The target is the bacterial mRNA interferase RelE/StbE.

Target sequence: MPFEILYHPDVKLYDLQNIDKKTREKIKNVIEKRLRVAPQHYGKPLRKTLKGYWKLRVGDYRVVFKISGDEIWILGIIHRKDVY

Starting antibody Fv, numbered sequentially along each chain: VH: DVQLQESGPSLVKPSQTLSLTCSVTGDSIKKRYYSWIRKFPGNRLEYMGYVYSRNSKYYNPSLKSRISITRDTSKNQYYLDLNSVTTEDTATYYCANGQLTYWGQGTLVTVSA VL: DIVLTQSPATLSVTPGNSVSLSCRASQSIDIILHWYQQKSHESPRLLIKFANQLESGIPSRFSGSGSGTDFTLSINSVETEDFGMYFCQQYYDYTVTFGGGTKLEIK

Backbone model:
């Protein structure tokens, strides 16, 4: 059954501003189709200082998220090149 | 452990509103959502819907104009209202958690004149 | 809506034999399919989630397979307690539907 997807305000204000409209819609569609229904299946856990956080790859982007109850908080949408 | 219990009338007249309560114990409903499902005579299951917030809900399209699902977090309760019932709404009604892993015992509601 | 077609409608089996139950989706649902058991006068019980993941507390004689449109629930060496209704369920595209069910009964 689906989770509630919540976007952190900084994702809306900063991360998405650097992504064209067509790519934003594609990323949102993947989030809704995968994370909303099976976050622990499609996502991969992060380690060390980011323990408790998860990642999902969408094309050239990495989506960082957290699972809390029936909620998924989208905390970052970061271009793969900007990670390193 | 999480436990769910349906309550409400077992007999409702046609054209009236069917109102059921789901009482949840063992967890808070505050950051969770719960579902209503019904089973018709003949063993067909139908998912009815859920509500998490005003802007996060799902109602089965076959019920969209007649169904309302609400909650009261202070009472840890979830509610179903089904308007304008007919005999075709006779079914066993279940509440379940959002993942459909915990189900109530179910309550049979008969719609009859 | 995504339609789930279960076959056969009724399956008669002698305890100790193995069976397979089919669920077919009208369009691809990836692996977003669950299997439930419901015995008479009981609530549905989750058996398999995400096509092939056995739920905690469910006997290992139950298994699931498939992806896309074709899914199978297998019961190895059926026991008398296994008789009842079996439903598949999906929620892939924000809609939630159940299959029509398969009745597993003693031969």
């Amino acid at each position: 059954m689906p989770f509630e997807i919540l976007y952190h305000p900084d994702v809306k204000l900063y991360d998405l501003q650097n992504i064209d409209k067509k790519t934003r819609e594609k990323i949102k569609n993947v989030i809704e189709k995968r994370l909303r229904v099976a976050p622990q299946h499609y996502g991969k856990p992060l380690r060390k200082t980011l323990k408790g956080y998860w990642k999902l790859r969408v094309g050239d982007y990495r989506v960082v998220f957290k699972i809390s109850g029936d909620e998924i908080w989208i905390l970052g949408i970061i271009h793969r090149k900007d990670v390193y | 452990d999480v436990q769910l219990q349906e309550s409400g009338p077992s007999l409702v007249k046609p054209s009236q509103t069917l109102s059921l309560t789901c009482s949840v114990t063992g967890d808070s409903i505050k950051k969770r959502y719960y579902s209503w499902i019904r089973k018709f005579p003949g063993n067909r299951l139908e998912y009815m819907g859920y509500v998490y917030s005003r802007n996060s809900k799902y109602y089965n399209p076959s019920l969209k104009s007649r169904i309302s699902i609400t909650r009261d977090t202070s009472k840890n309760q979830y509610y179903l209202d089904l308007n304008s019932v007919t005999t075709e709404d006779t079914a066993t009604y279940y509440c379940a958690n959002g993942q459909l892993t915990y189900w109530g015992q179910g309550t049979l509601v008969t719609v009859s004149a | 809506d995504i339609v789930l077609t279960q076959s056969p409608a009724t399956l008669s089996v002698t305890p100790g034999n193995s069976v397979s139950l089919s669920c077919r989706a009208s369009q691809s649902i990836d692996i977003i399919l669950h299997w439930y058991q419901q015995k008479s006068h009981e609530s549905p019980r989750l058996l398999i989630k995400f096509a092939n993941q056995l739920e905690s507390g469910i006997p290992s004689r139950f298994s699931g397979s498939g992806s896309g449109t074709d899914f199978t629930l297998s019961i190895n060496s059926v026991e008398t307690e296994d008789f009842g209704m079996y439903f598949c369920q999906q929620y892939y595209d924000y809609t939630v539907t159940f299959g029509g069910g398969t009745k597993l009964e003693i031969k």

All structures and outcomes described here are computed predictions, and none has been verified by measurement.

## Step 1: Heavy-chain 32 and 52

The variant with heavy-chain R32E and Y52L is predicted to be a poorer binder than the baseline, the best design so far. In the baseline, Arg32 in CDR-H1 forms a salt bridge with target Asp70, while Tyr52 in CDR-H2 lies against target Glu4 and Glu71, hydrogen-bonding to the latter. The variant cannot be placed reliably on the target. A glutamate facing this acidic patch may be repelled, but the edits are not separated.

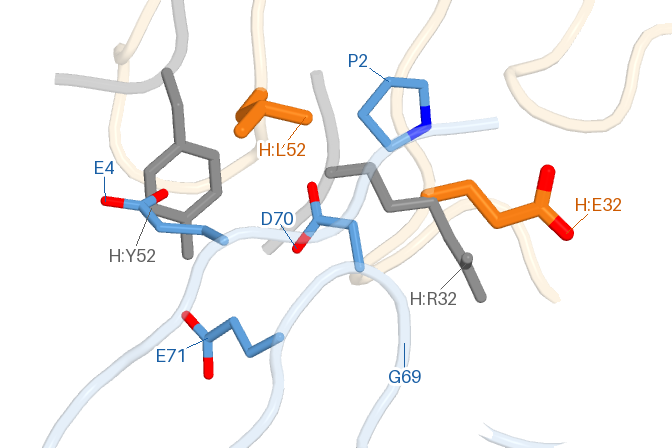
Heavy-chain R32E and Y52L near target Glu4, Asp70 and Glu71, with old side chains gray, new ones orange and target residues blue. Dashes in these pictures mark polar contacts in a single prediction; only those that persist from model to model count as bonds in the text.

## Step 2: Heavy-chain 98

As long as heavy-chain G98F is included, the binder is expected to underperform the baseline. Gly98 in CDR-H3 only grazes target Met1, and with phenylalanine no dependable binding arrangement emerges. The rigid ring may fit poorly among its present neighbours.

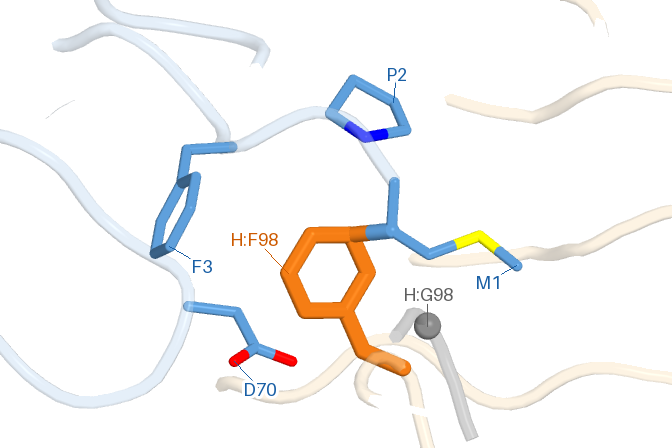
Heavy-chain G98F with target Met1, Pro2, Phe3 and Asp70.

## Step 3: Heavy-chain 50 and 52

With heavy-chain Y50P and Y52L, the binder is predicted to hold the target about as tightly, and the baseline stays. Tyr50 had rested on target Pro2 and hydrogen-bonded to target Arg36, but neither new CDR-H2 residue keeps a stable contact. Heavy-chain Tyr58 now meets Pro2 and Arg36, and the light-chain Tyr92 backbone bonds to Arg36, which may compensate. The tolerance of Y52L here points toward R32E as the problem in step 1.

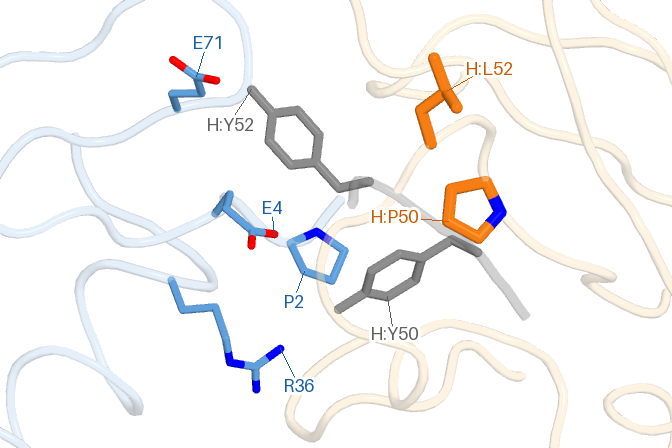
Heavy-chain Y50P and Y52L with target Pro2, Glu4, Arg36 and Glu71.

## Step 4: Light-chain 31 and 53

The light-chain I31F and Q53E variant is modelled as a better binder than the baseline, and both edits are carried forward. Ile31 in CDR-L1 reached only target His41, whereas the broader phenylalanine covers target Ala38, His41 and Tyr42. In CDR-L2, Gln53 had no lasting contact, but Glu53 hydrogen-bonds to His41, which light-chain Phe50 now also touches. Aromatic packing and a carboxylate both suit a histidine, so either edit could contribute.

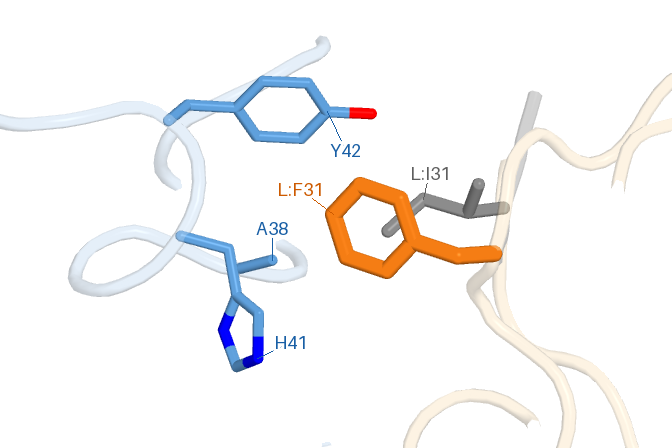
Light-chain I31F with target Ala38, His41 and Tyr42.

## Step 5: Light-chain 31

The light-chain F31Y edit decreases the binder's predicted affinity and is dropped. Tyrosine keeps the contacts with target His41 and Tyr42 but loses target Ala38. Its added hydroxyl finds no hydrogen bond on the target and probably shifts the ring away from that small nonpolar residue.

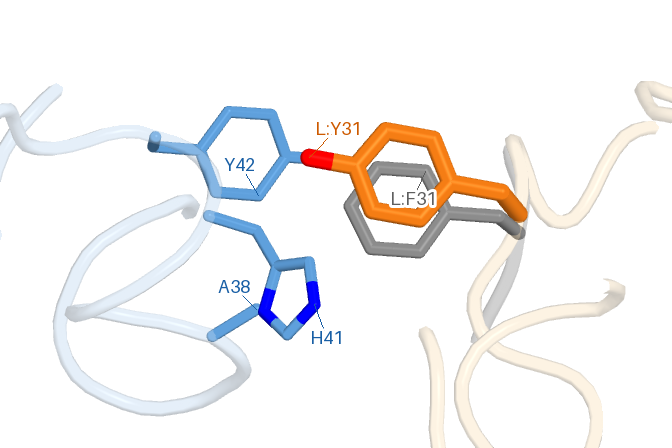
Light-chain F31Y with target Ala38, His41 and Tyr42.

## Step 6: Heavy-chain 33 and 98

The variant with heavy-chain Y33D and G98P behaves in prediction as a severely compromised binder. Baseline Tyr33 in CDR-H1 lies across target Pro2, Phe3, Glu4 and Asp70, bonding to Glu4 through its side chain and Asp70 through its backbone. The variant has no trustworthy placement. Aspartate brings negative charge toward those acids, and proline restricts the CDR-H3 backbone beside target Met1; either could be responsible.

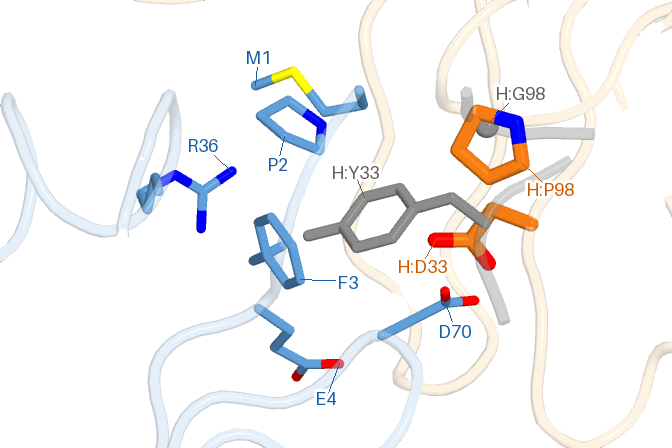
Heavy-chain Y33D and G98P with target Met1, Pro2, Glu4 and Asp70.

## Step 7: Heavy-chain 33

With heavy-chain Y33S included, the binder is expected to track the baseline closely, and the edit is not kept. Serine gives up all the ring's packing and the hydrogen bond to target Glu4, retaining only the backbone bond to target Asp70. Despite its extensive contacts, the tyrosine side chain seems to add little overall.

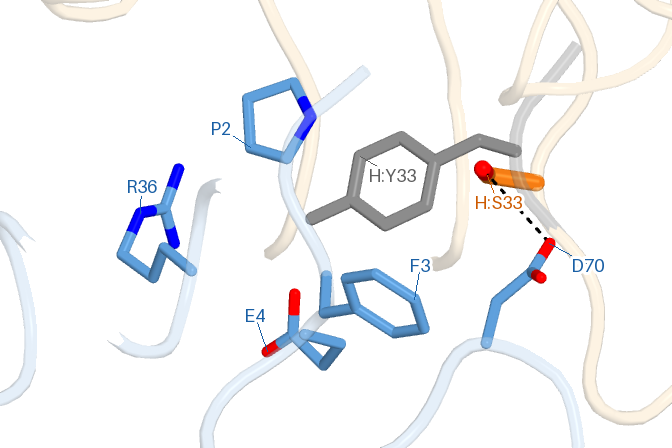
Heavy-chain Y33S with target Pro2, Phe3, Glu4 and Asp70.

## Step 8: Heavy-chain 33 and light-chain 31

With heavy-chain Y33K and light-chain F31S, the modelled binder holds the target less tightly. Lys33 stretches along target Met1 to Glu4 and forms a salt bridge with Glu4, but it also approaches the like charge of target Arg36. Heavy-chain Arg32 loses its salt bridge to target Asp70, and heavy-chain Tyr50 its bond to Arg36. Ser31 only brushes target His41, leaving Ala38 and Tyr42 without the phenylalanine's cover. Both repulsion and lost packing are plausible costs.

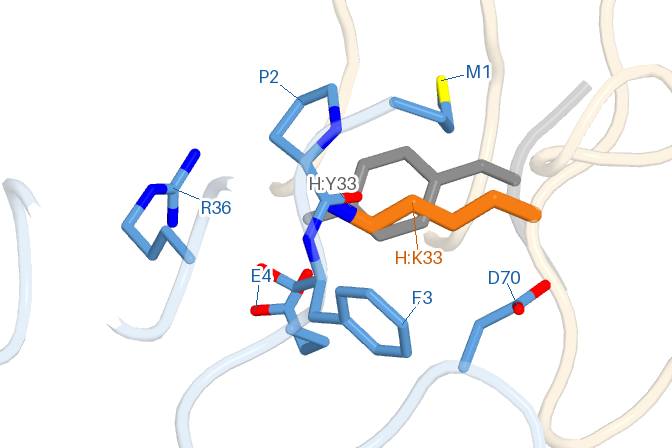
Heavy-chain Y33K with target Met1, Pro2, Glu4, Arg36 and Asp70.

## Step 9: Heavy-chain 33 and 99

The heavy-chain Y33G and Q99R variant is predicted to be a better binder and becomes the baseline. Gly33 preserves the backbone bond to target Asp70. In CDR-H3, Gln99 merely rested on target Met1, whereas Arg99 bonds to the Met1 backbone, packs against target Phe3 and forms a salt bridge with Asp70, as heavy-chain Arg32 loses its own. Heavy-chain Tyr50 and Tyr52 also reach Met1, and Tyr52 bonds to the target Pro2 backbone. Removing the ring may make room for the arginine, although neither edit is tested alone.

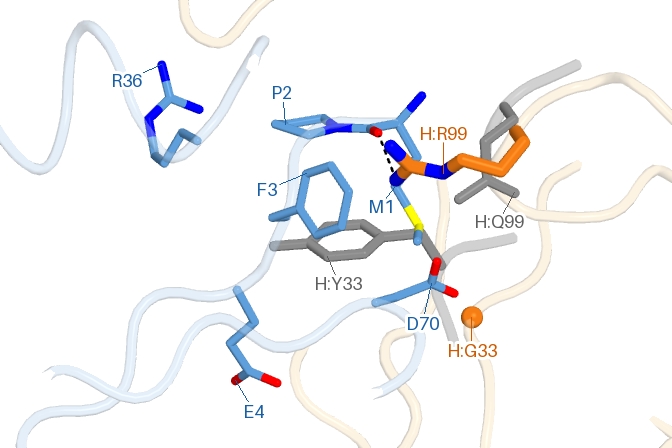
Heavy-chain Y33G and Q99R with target Met1, Pro2, Phe3 and Asp70.

## Step 10: Heavy-chain 32

The heavy-chain R32K edit lowers the computed affinity and is set aside. Arg32 now only skims target Gly69 and Asp70, and lysine likewise skims Asp70, so direct contacts explain little. The effect may be indirect, since heavy-chain Tyr52 loses its packing on target Pro2 and Phe3 and its bond to the Pro2 backbone.

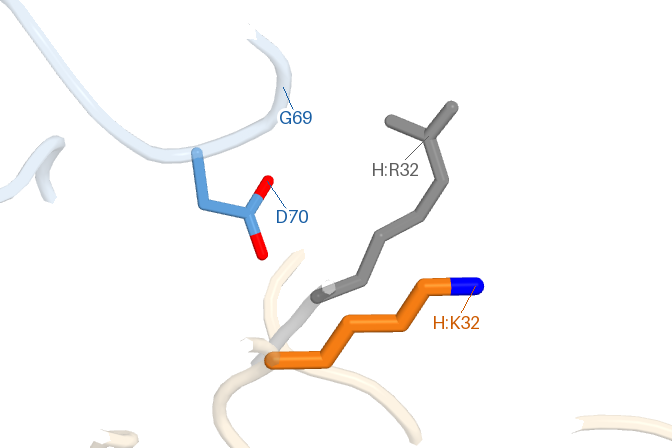
Heavy-chain R32K with target Gly69 and Asp70.

## Step 11: Heavy-chain 98

Variant heavy-chain G98L behaves in prediction as an improved binder and becomes the baseline. Glycine made a backbone hydrogen bond with target Met1; leucine instead packs against Met1 and target Asp70. Heavy-chain Tyr47 and Leu100 join it around Met1 as Tyr52 withdraws, and heavy-chain Arg99 gains a bond to the target Pro2 backbone. Better enclosure of the nonpolar methionine is the likely benefit. Leucine may fit where phenylalanine did not because it is smaller and more flexible, though the surrounding residues have also changed since step 2.

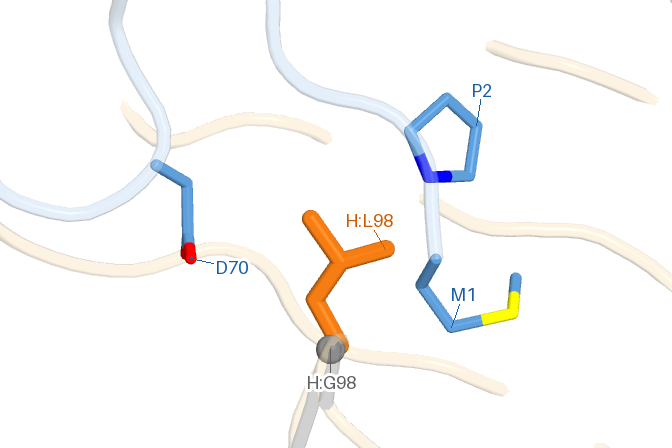
Heavy-chain G98L with target Met1, Pro2 and Asp70.

## Step 12: Heavy-chain 99 and light-chain 94

As long as heavy-chain R99T and light-chain Y94F are included, the binder is expected to fall short of the baseline. Short, neutral Thr99 makes only slight contact with target Met1, giving up arginine's bonds to the target backbone, its packing on Phe3 and its salt bridge with Asp70. In CDR-L3, Phe94 packs on target Glu32 and Arg36 but lacks the hydroxyl that bonded to Glu32. Position 99 loses more, but the cost cannot be apportioned.

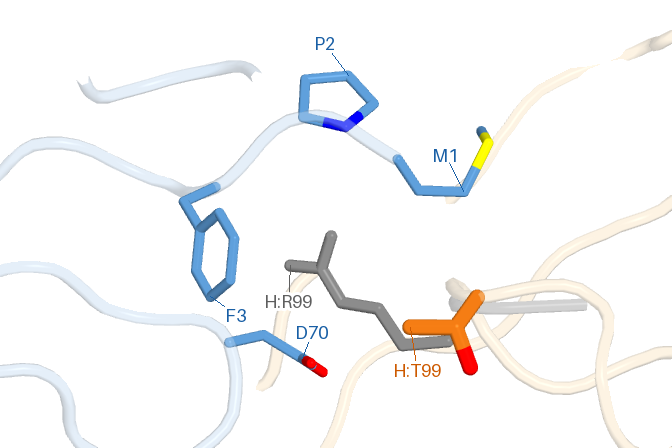
Heavy-chain R99T with target Met1, Pro2, Phe3 and Asp70.

## Step 13: Heavy-chain 99 and light-chain 31

With heavy-chain R99H and light-chain F31P, the binder is predicted to hold the target far less tightly. His99 still touches target Met1 and Phe3, but it loses the bonds to the target backbone and offers Asp70 a hydrogen bond in place of a salt bridge. Pro31 contacts only target His41, and neighbouring light-chain Asp30 loses its bond to target Tyr42. Heavy-chain Arg32 regains its salt bridge with Asp70, apparently too little to offset losses on both chains.

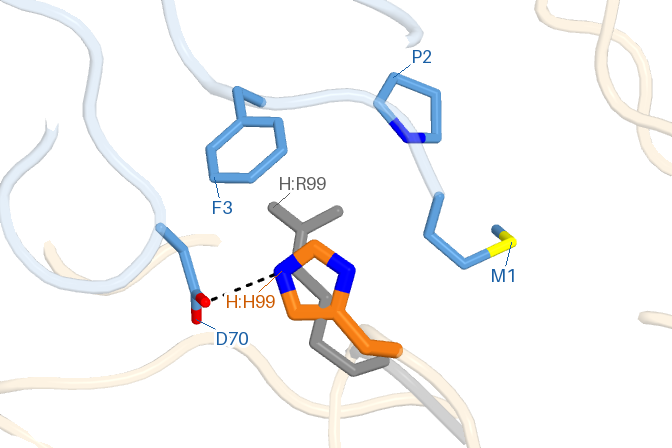
Heavy-chain R99H with target Met1, Pro2, Phe3 and Asp70.

## Step 14: Light-chain 93

The light-chain D93S variant is modelled as about as good a binder as the baseline, which is retained. Asp93 in CDR-L3 bonded to target Arg36 through its backbone, while serine only grazes that residue. Neither this bond nor the negative charge seems to matter much.

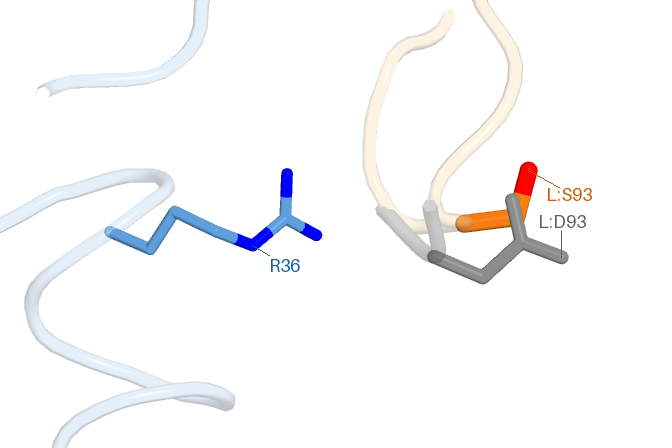
Light-chain D93S with target Arg36.

## Step 15: Light-chain 53 and 91

Together, light-chain E53T and Y91L sharply decrease the predicted affinity. Thr53 loses the hydrogen bond to target His41. Tyr91 in CDR-L3 packed against target Met1, Pro2 and Val37 and bonded to the backbones of Met1 and Val37. Leucine still touches Met1 and Val37, but it misses Pro2 and its side chain cannot hydrogen-bond. Heavy-chain contacts around target Glu71 also rearrange, and neither edit can be singled out.

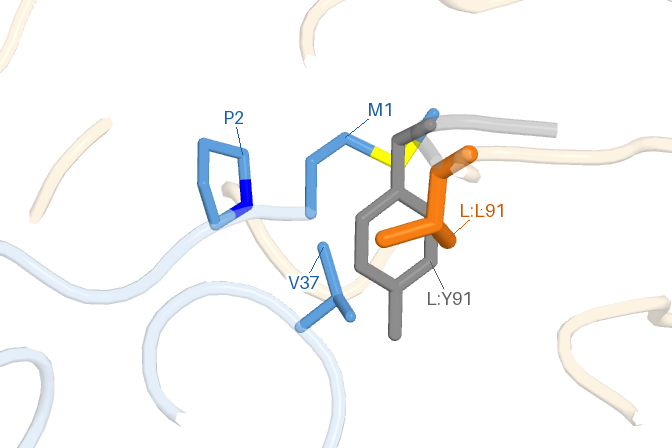
Light-chain Y91L with target Met1, Pro2 and Val37.

## Step 16: Light-chain 91

Variant light-chain Y91D is predicted to be a much weaker binder. Aspartate keeps the packing and hydrogen bond with target Met1 but loses target Pro2 and Val37, and light-chain Tyr94 loses its bond to target Glu32. This single edit shows the importance of position 91: a short, charged side chain probably cannot span these nonpolar residues as tyrosine does.

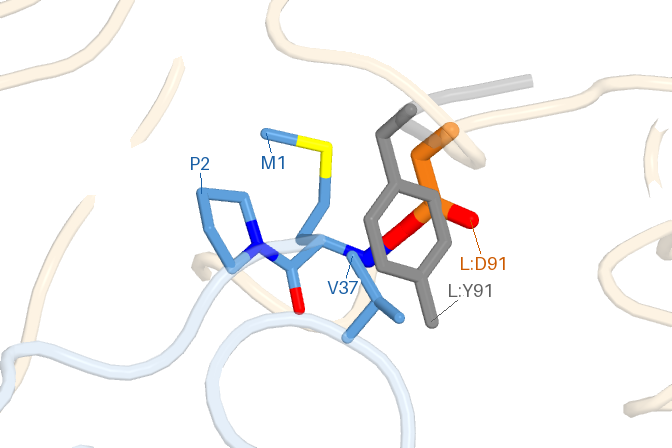
Light-chain Y91D with target Met1, Pro2 and Val37.

## Step 17: Heavy-chain 99 and light-chain 91

With heavy-chain R99H and light-chain Y91G included, the binder is expected to fall far below the baseline. Histidine again lacks arginine's salt bridge to target Asp70 and its bonds to the target backbone, while Gly91 scarcely reaches target Met1 and Val37. Heavy-chain Tyr47, Tyr50 and Leu98 all lose Met1. Although light-chain Phe50 gains it, the enclosure around the methionine seems largely dismantled.

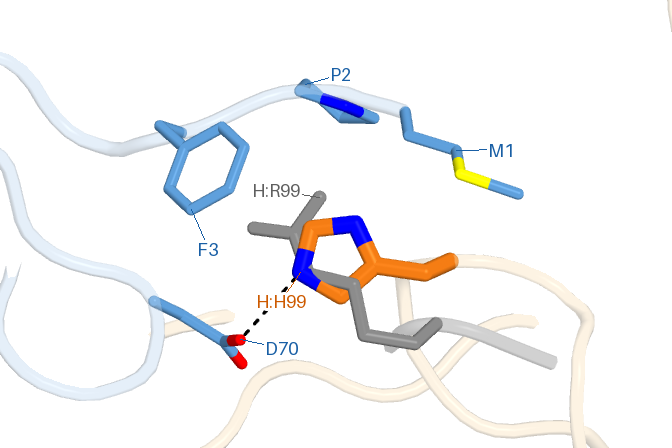
Heavy-chain R99H with target Met1, Pro2, Phe3 and Asp70.

## Step 18: Heavy-chain 52 and light-chain 31

With heavy-chain Y52I and light-chain F31Y, the computed binding is weaker than the baseline's. Ile52 keeps the packing on target Phe3 and Glu4 but loses tyrosine's bonds to the Pro2 and Phe3 backbones. Nearby, heavy-chain Ser53 and Arg54 give up contacts with target Glu71. Tyr31 touches only target His41. Since F31Y was unfavorable alone, the share due to Y52I is uncertain.

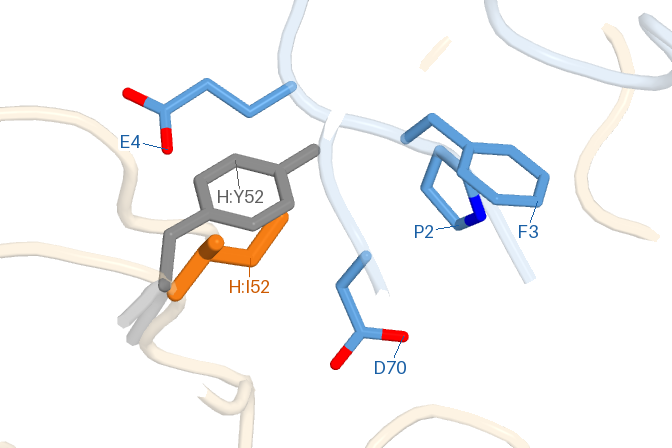
Heavy-chain Y52I with target Pro2, Phe3, Glu4 and Asp70.

## The final design

The best design comes from step 11 and carries heavy-chain Y33G, G98L and Q99R with light-chain I31F and Q53E. It is predicted to bind far better than the starting antibody, with a confidently modelled interface.

Final sequence: VH: DVQLQESGPSLVKPSQTLSLTCSVTGDSIKKRGYSWIRKFPGNRLEYMGYVYSRNSKYYNPSLKSRISITRDTSKNQYYLDLNSVTTEDTATYYCANLRLTYWGQGTLVTVSA VL: DIVLTQSPATLSVTPGNSVSLSCRASQSIDFILHWYQQKSHESPRLLIKFANELESGIPSRFSGSGSGTDFTLSINSVETEDFGMYFCQQYYDYTVTFGGGTKLEIK

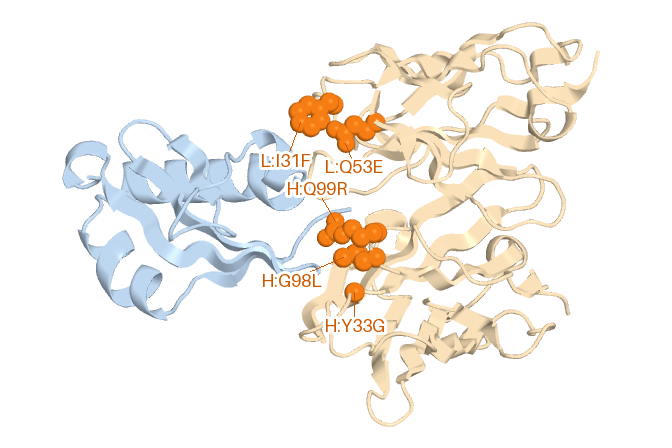
The final complex, with the target pale blue, the binder pale orange and side chains that differ from the start as orange spheres.

## What the target wants from a binder

The predictions favor enclosing the target's N-terminus. Target Met1 suits nonpolar neighbours, notably leucine at heavy-chain 98, supported by heavy-chain Tyr47, Tyr50 and Leu100. Light-chain 91 favors tyrosine, which spans target Met1, Pro2 and Val37 while hydrogen-bonding to the target backbone. Heavy-chain 99 favors a long, positive arginine that links the N-terminal backbone to target Asp70, accompanied by glycine at heavy-chain 33, where the backbone supplies the contact.

On the target's helical patch of Ala38, His41 and Tyr42, the predictions favor phenylalanine at light-chain 31, with Glu53 of the same chain bonding to His41. Heavy-chain Arg32 is best retained, and heavy-chain Tyr52 makes useful-looking bonds to the target backbone, though it was replaceable early on. Light-chain 93 tolerates serine.

The predictions disfavor shortening heavy-chain 99 or light-chain 91, adding a hydroxyl to light-chain Phe31, and phenylalanine at heavy-chain 98, at least in the starting context. On evidence from paired edits only, they also caution against proline at heavy-chain 98 and against acidic residues at heavy-chain 32 and 33, which face the target's own acidic patch.